A glutamate on one of the target's helices stands at the heart of this binding site, with hydrophobic side chains to one side and a short loop to the other. The target is the pentacotripeptide-repeat region of a PRORP domain-containing protein from rosids, and the binder is an antibody Fv. Every structure and effect described here is computed, and none has been confirmed by experiment.

Target sequence: MNVIIFCSPLYDEIITLCLDLGELDGAIAIVADMETTGITVPDQTLDKVISARQSNESPRLEHEEPPSSSESS

Starting binder: VH: QVQLVQSGAEVKKPGASVKVSCKASGYTFRRLKISWVRQAPGQGLEWMGVILSIGVEKYAQKLQGRVTMTTDTSTSTAYMELRSLRSDDTAVYYCARWDGGRLDVWGQGTTVTVSS VL: DIQMTQSPSSLSASVGDRVTITCRASEDIGNGLSWYQQKPGKAPKLLIYAADNLETGVPSRFSGSGSGTDFTLTISSLQPEDFATYYCQQGPPPITFGQGTKLEIK

Structure prediction before any mutation:
């Protein structure tokens, strides 16, 4: 199921489920459809998806290492 | 109240690129969806594309491949870059807040002149 | 892409006149139509959204109507400051504008 567009709080539940299942691309697609059709994305839901997408950004170049290993700072 | 302030006028040669900035002041930049619209001298409004608050871009078909829209949340600034400029890209370039079918807040416009 | 055709391309009217400007979409767009006013050297200003909703701060002499393919902007009593070019716009993306209607006040 790629996108179901409803004018209802059901969007929030579907977006949250996508995030819980690690389906970031699905959550992004639903938010994009809401934004283009004028359906309001609740602030908390938008922040969750933005934060999840930002963790997908490249770290600074001086970060030599992948995540997961022990951390110095 | 949201206010959009754009970078200054640019003069470019054919084949160059231009990058126009649009700084949002006001609340909640993360919620902003920014559309870009241009207007050639004496002509009507032409939609170029939109960058959504989630960072997804949608471009006018005519400009696909030549335009890139980005945001920098740390500076509350949206950018539009148009590459491979031609003389018919001479226009005033506007950023505007996209709000579900309407463009309710507009920047002051940036004149881009492309001349050989 | 959806084509938006405005009529007339230009008109002249006197202060106090009722003015109507029409916009026709090449396909059914429901109520997804906005109207903008642009004065020379200025950015456009939103007047009407969703066909008939007046934007905050816009004088009540402006009104919009229509749905589907045929839309109308009405100025019920023309004022001197209403000299401008008017555009209709459909969205969602890909957004398209009408070609504009220049209103001259005499």
């Amino acid at each position: 199921m790629n996108v179901i567009i409803f004018c209802s709080p059901l969007y929030d539940e579907i977006i949250t489920l996508c995030l819980d299942l690690g389906e970031l691309d699905g959550a992004i697609a639903i938010v994009a459809d809401m934004e283009t059709t004028g359906i309001t994305v609740p602030d908390q839901t938008l922040d969750k998806v933005i934060s999840a997408r930002q963790s997908n950004e490249s770290p600074r170049l001086e970060h030599e290492e992948p995540p997961s290993s022990s951390e110095s700072s | 109240q949201v206010q959009l302030v754009q970078s200054g006028a640019e003069v470019k040669k054919p084949g160059a690129s231009v990058k126009v900035s649009c700084k949002a002041s006001g609340y909640t930049f993360r919620r902003l969806k920014i559309s870009w619209v241009r207007q050639a001298p004496g002509q009507g409004l032409e939609w170029m594309g939109v960058i959504l608050s989630i960072g997804v871009e949608k471009y006018a078909q005519k400009l696909q491949g030549r335009v890139t829209m980005t945001t920098d949340t740390s500076t509350s600034t949206a950018y539009m870059e148009l590459r491979s400029l031609r003389s018919d890209d001479t226009a005033v370039y506007y950023c505007a807040r996209w709000d579900g079918g309407r463009l309710d807040v507009w920047g002051q416009g940036t004149t881009v002149t492309v001349s050989s | 892409d959806i084509q938006m055709t405005q009529s007339p391309s230009s008109l002249s009217a006197s202060v106090g006149d009722r003015v109507t400007i029409t916009c026709r979409a090449s396909e059914d767009i429901g109520n997804g139509l906005s109207w903008y006013q642009q004065k020379p050297g200025k950015a456009p200003k939103l007047l009407i959204y969703a066909a008939d909703n007046l934007e905050t701060g816009v004088p009540s002499r402006f009104s919009g109507s229509g749905s589907g393919t045929d839309f109308t902007l009405t100025i019920s009593s023309l004022q001197p400051e209403d000299f401008a070019t008017y555009y209709c716009q459909q969205g969602p993306p890909p957004i398209t504008f009408g070609q504009g209607t220049k209103l001259e006040i005499k």

Heavy and light chain residues carry the prefixes H: and L:, and target residues carry none. Numbering runs sequentially along each chain and follows no antibody scheme.

The glutamate is E35. In the starting design, which is the first lead, it meets H:K33 in CDR-H1, H:L52 and H:S53 in CDR-H2, and H:W98 in CDR-H3. Nearby, H:I54 lies against V31 and V49, while H:R30 and H:R31 form salt bridges with D47 and D43.

The first round tries H:V56→K, and relative to the current lead, predicted binding deteriorates. The CDR-H2 valine rests against A32, whereas the lysine variant cannot be placed reliably on the target. A long, charged side chain is probably a poor partner for alanine's methyl group, so valine stays.

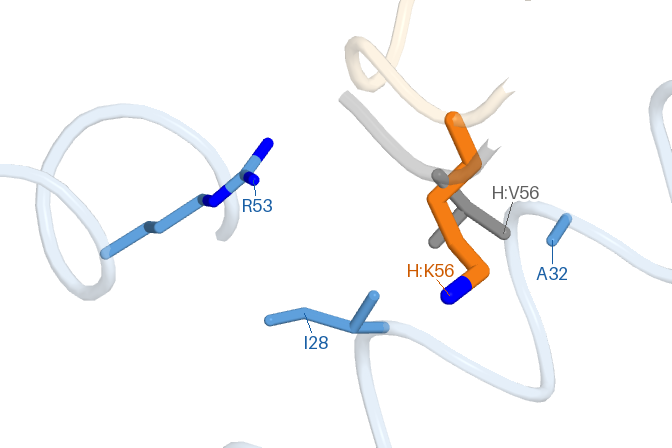
H:V56→K beside I28, A32 and R53, with the old side chain in gray, the new one in orange and target residues in blue. In every panel, a dashed line is a polar contact in that particular model; the description keeps to bonds found in a majority of the models.

The H:K33→M + H:G100→K variant is compared next, and its predicted binding is judged better. Methionine lies against E35 as lysine did, keeping a flexible chain while shedding the charge. In CDR-H3, the glycine only grazed G38, and the new lysine brushes both G38 and T40. These small differences do not show which change matters, and both pass into the current lead.

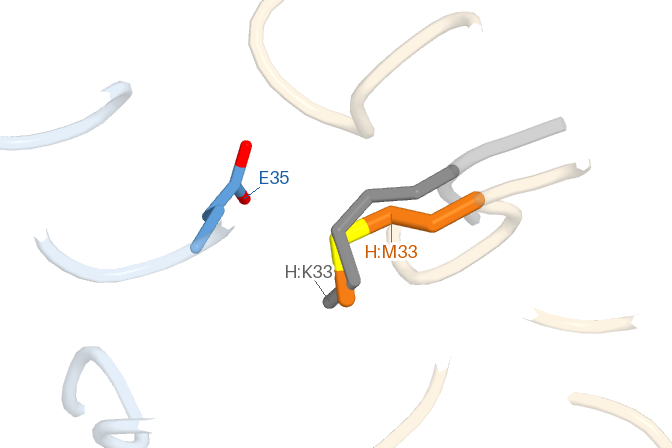
H:K33→M with the target's E35.

For H:L52→R + H:W98→T, the prediction is a major setback. In the lead, the leucine spans A32, E35 and T36, while the tryptophan hydrogen-bonds to the E35 backbone and leans on T36. The variant has no dependable binding geometry. Burying a charge and removing a large ring could each be costly, and the pair is dropped.

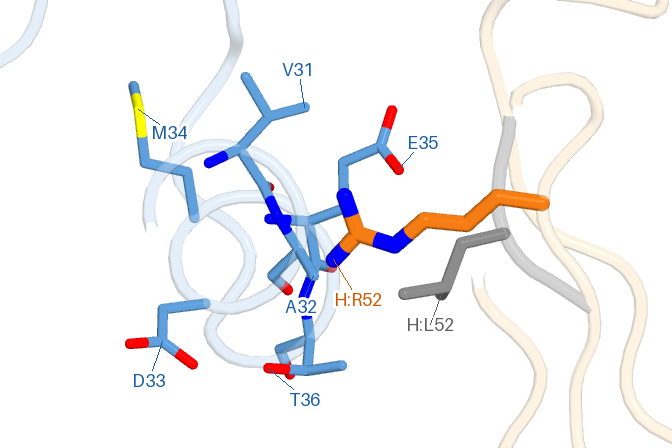
H:L52→R near A32, E35 and T36, with the variant laid onto the earlier design's pose.

H:L52→F + H:I54→V renders the binder much less potent in the model. The lead's isoleucine touches V31, V49 and I50, and its backbone hydrogen-bonds to E35 and R53. The variant's placement is too uncertain to read contacts from. Both changes remain hydrophobic, which suggests that shape also matters: phenylalanine may crowd the helix, or valine may fall short. Neither is kept.

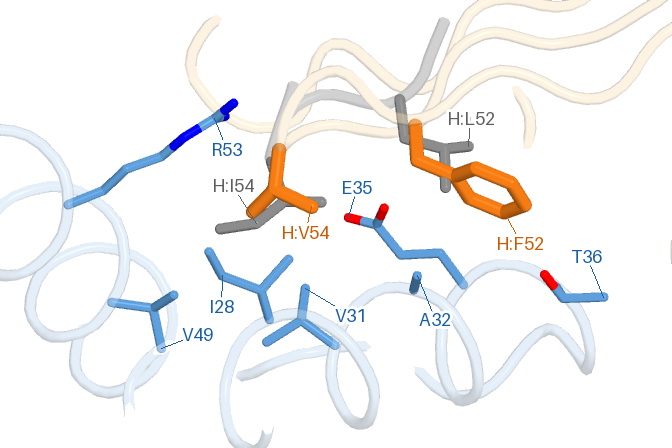
H:L52→F + H:I54→V among I28, V31, A32, E35, T36, V49 and R53.

With H:M33→H + H:V56→I, the complex is predicted to be far looser than with the current lead. Methionine against E35 gives way to a rigid ring, and valine against A32 gains a carbon. No trustworthy arrangement emerges, so the cause stays open and the lead stands.

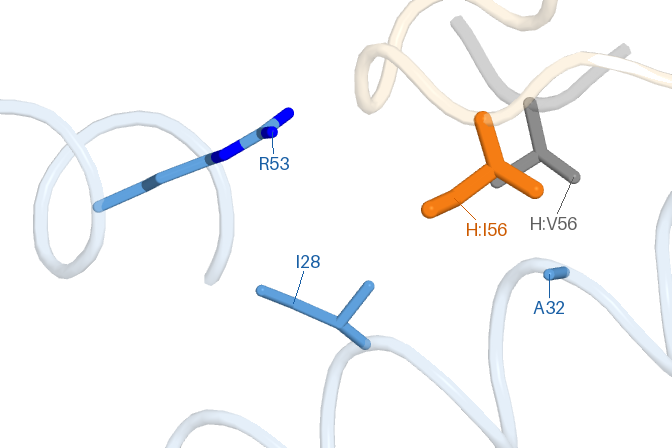
H:V56→I near I28, A32 and R53.

The next round makes the single change H:I54→L, and predicted binding improves. Leucine retains V31, V49, I50 and the backbone hydrogen bond to R53. It gives up the backbone bond to E35 but newly reaches I28 and L46. The two side chains are isomers, and moving the branch farther from the backbone appears to fit this hydrophobic patch more fully. H:L54 joins the lead.

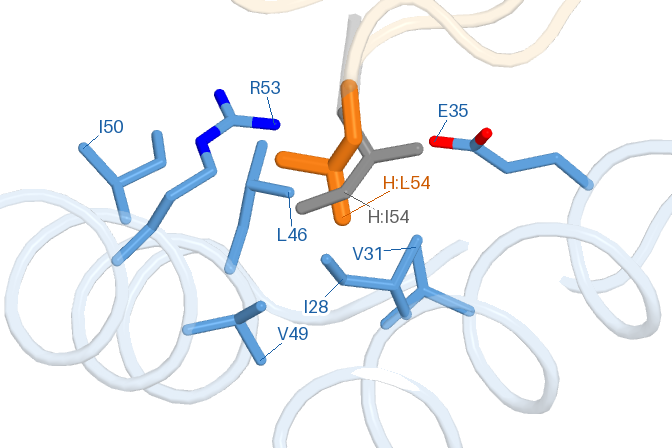
H:I54→L surrounded by I28, V31, E35, L46, V49, I50 and R53.

Set against that lead, H:M33→R is expected to bind worse. Arginine keeps methionine's contact with E35 and adds a salt bridge, so the contacts alone do not explain the loss. One possibility is that taking these charges out of water costs more than their pairing returns. Methionine remains.

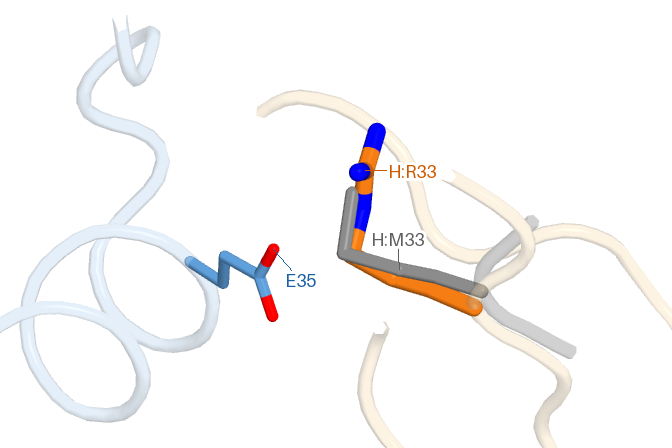
H:M33→R facing E35.

H:M33→Q + H:G101→L comes out as a neutral change in the prediction. Glutamine lies along E35 much as methionine does. In CDR-H3, leucine settles against T37 and G38, where glycine only skimmed G38, but L:P92 loses its contact with T36. The effects may be small or may cancel, and the lead is unchanged.

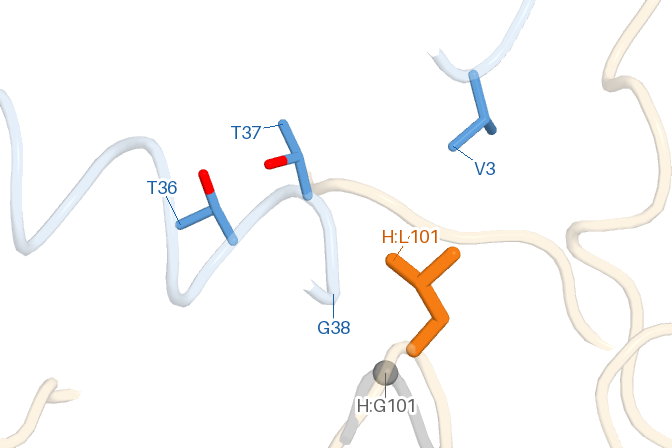
H:G101→L near V3, T36, T37 and G38, with the old binder laid onto the new pose.

H:W98→Y + H:G101→L makes the binder more potent, as modelled. Tyrosine preserves the hydrogen bond to the E35 backbone without tryptophan's contact with T36, and leucine again covers T37 and G38. The backbone bond from H:S53 to E35 and the L:P92 contact with T36 both disappear. The smaller ring may complement the added leucine, but neither change is tested alone. Both are carried forward.

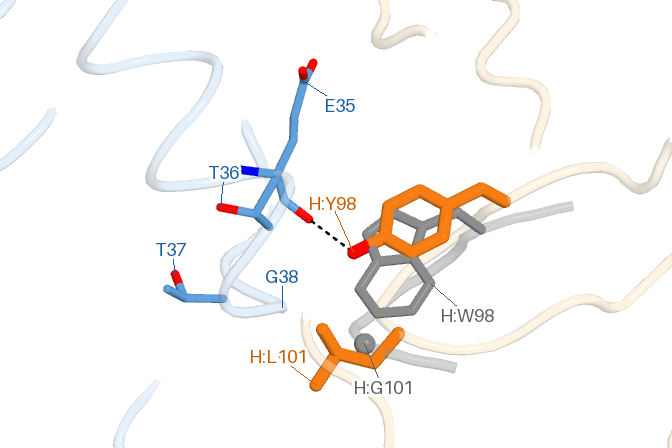
H:W98→Y + H:G101→L alongside E35, T36, T37 and G38.

The complex bearing H:L52→G is likely much looser, according to the prediction. Where leucine covered A32, E35 and T36, glycine hardly reaches E35, and the binder shifts on the target. H:L54 loses V49 and I50, and H:Y98 moves its hydrogen bond from the E35 backbone to that of T36. H:S53 regains its backbone bond, evidently without making up the loss. The leucine seems to position its neighbors as well as supply its own contacts, and it stays.

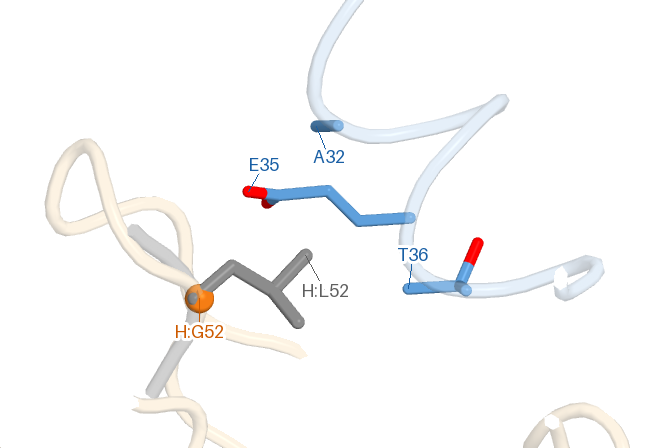
H:L52→G opposite A32, E35 and T36.

With H:K100→Q + H:L101→A, computed binding falls below that of the current lead. Glutamine makes firmer contact than lysine, meeting G38 and hydrogen-bonding to T40, and H:S53 and H:Y98 gain hydrogen bonds too. Alanine, however, cannot maintain leucine's hold on T37 and G38. The lost nonpolar contact may outweigh the new bonds, although the lost charge could also contribute. The pair is discarded.

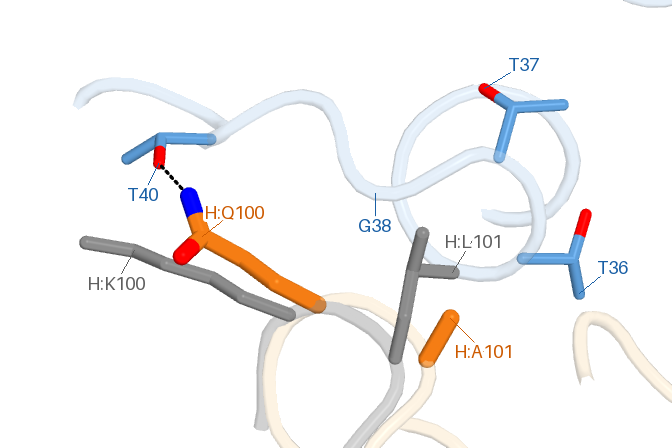
H:K100→Q + H:L101→A near T36, T37, G38 and T40.

The H:S53→T + H:Y98→D variant is judged a weaker binder in the model. Threonine keeps serine's hydrogen bond to E35 and adds a backbone bond and closer packing, while H:R31 gains contact with D43 and H:L101 with T36. Aspartate has no lasting contact where tyrosine bonded to the E35 backbone. A short acidic side chain near a glutamate is the more plausible liability, but the two effects are not separated. Neither change is adopted.

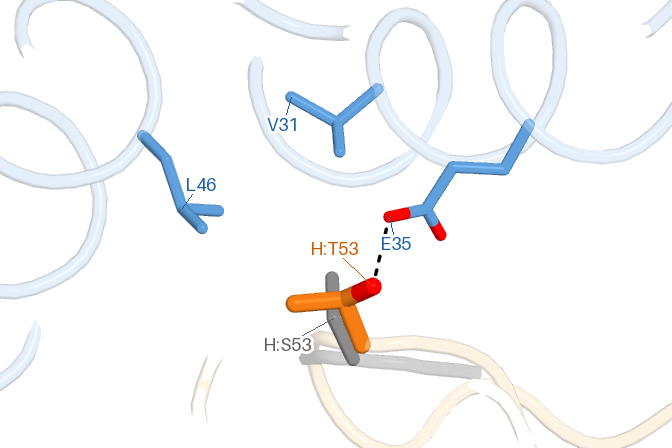
H:S53→T with V31, E35 and L46.

The predicted result for L:G30→Y is neutral. This CDR-L1 glycine only just reaches M1, and tyrosine finds no consistent partner. The position appears too peripheral for the added bulk to matter, so the lead keeps glycine.

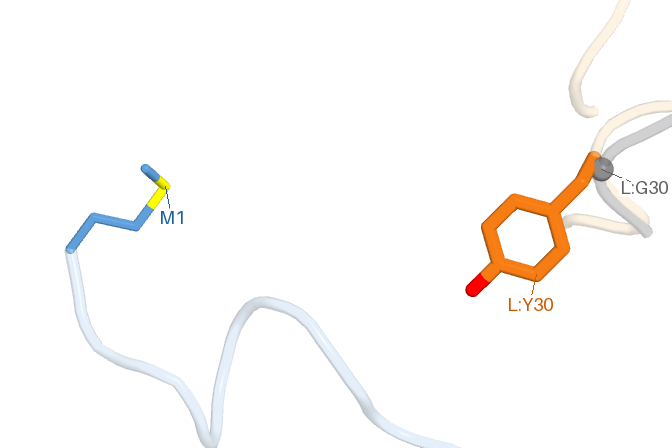
L:G30→Y and the target's M1.

H:K58→R leaves the binder neither more nor less potent in the prediction. Lysine at this end of CDR-H2 rests on T36, while arginine passes lightly over A32, D33 and T36. It forms no salt bridge despite the nearby aspartate, and lysine is retained.

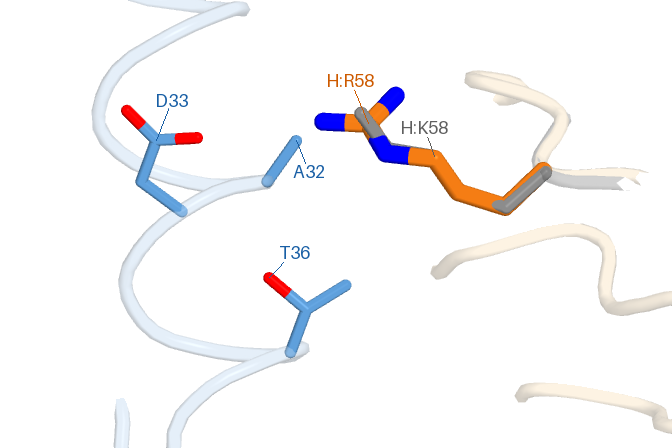
H:K58→R near A32, D33 and T36.

With H:R31→K + L:P93→L, the modelled complex is likely no different in strength from the lead's. Lysine preserves the salt bridge to D43 but loses arginine's hydrogen bond to the V41 backbone and its contact with L46. In CDR-L3, leucine touches T36 as proline did. The charge pairing may be what counts most at H:31, unless the two changes offset each other. The lead holds.

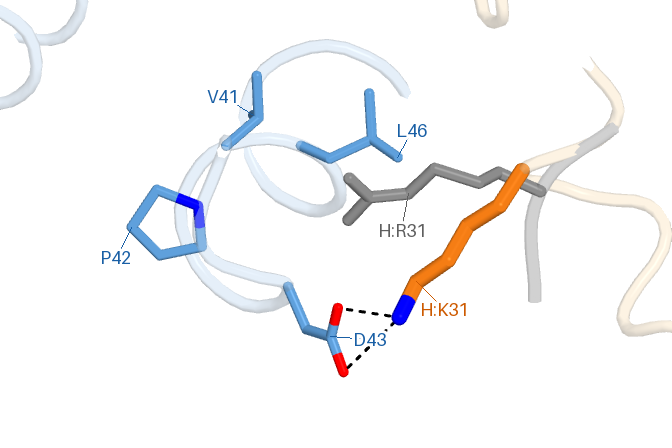
H:R31→K beside V41, P42, D43 and L46.

For H:V56→H + H:Y98→T, predicted binding deteriorates sharply. Histidine contacts I28 instead of valine's partner A32, and threonine has no stable contact to replace tyrosine's bond to the E35 backbone. H:S53 recovers its backbone bond to E35, but two established contacts are gone. Either change could be responsible, and both are rejected.

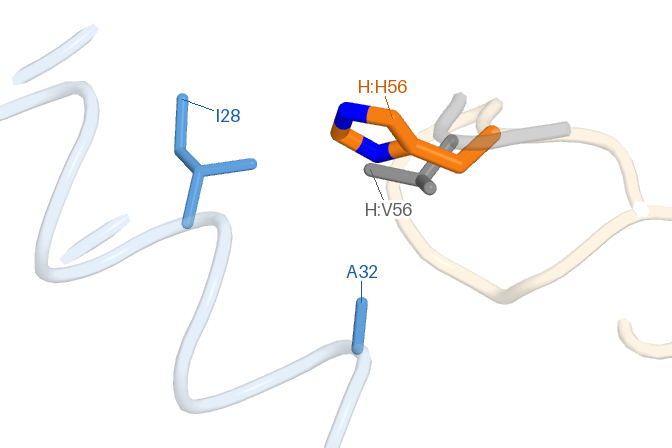
H:V56→H near I28 and A32.

The best design overall is therefore the starting binder with H:K33→M + H:I54→L + H:W98→Y + H:G100→K + H:G101→L. It is predicted to bind far better than the start, with moderate confidence in the modelled interface.

Final binder: VH: QVQLVQSGAEVKKPGASVKVSCKASGYTFRRLMISWVRQAPGQGLEWMGVILSLGVEKYAQKLQGRVTMTTDTSTSTAYMELRSLRSDDTAVYYCARYDKLRLDVWGQGTTVTVSS VL: DIQMTQSPSSLSASVGDRVTITCRASEDIGNGLSWYQQKPGKAPKLLIYAADNLETGVPSRFSGSGSGTDFTLTISSLQPEDFATYYCQQGPPPITFGQGTKLEIK

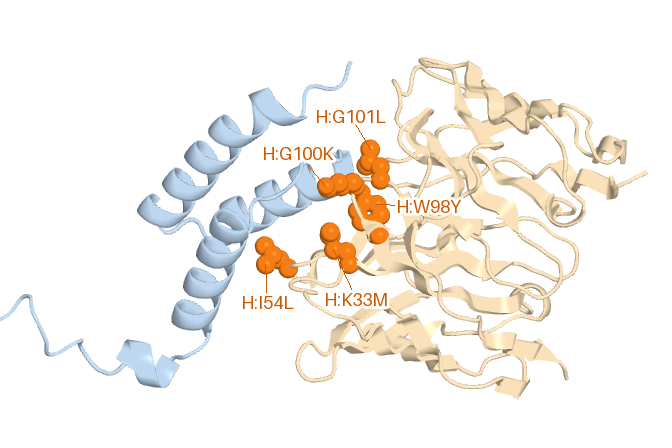
The whole final complex, with the target in pale blue, the binder in pale orange and side chains that differ from the start as orange spheres.

For this target, the predictions favor a closely fitted aliphatic surface on CDR-H2. The clearest evidence is for leucine at H:52, across A32, E35 and T36, and leucine at H:54, in the patch formed by I28, V31, L46, V49 and I50. Beside A32, no variant that replaces the small valine at H:56 matches the lead.

Around E35, they favor uncharged partners: methionine at H:33, a hydroxyl at H:53, and an aromatic hydrogen-bond donor at H:98. Tyrosine there, together with leucine at H:101 over T37 and G38, is the best combination tried. Positive side chains at H:30 and H:31 suit D43 and D47, while H:58, L:30 and L:93 appear tolerant of the changes tested.

The predictions argue against glycine at H:52, lysine at H:56 and arginine at H:33, even though the last makes a salt bridge. With less certainty, since the changes come in pairs, they also discourage bulkier residues at H:52, short polar ones at H:98, and shortening the leucine at H:101.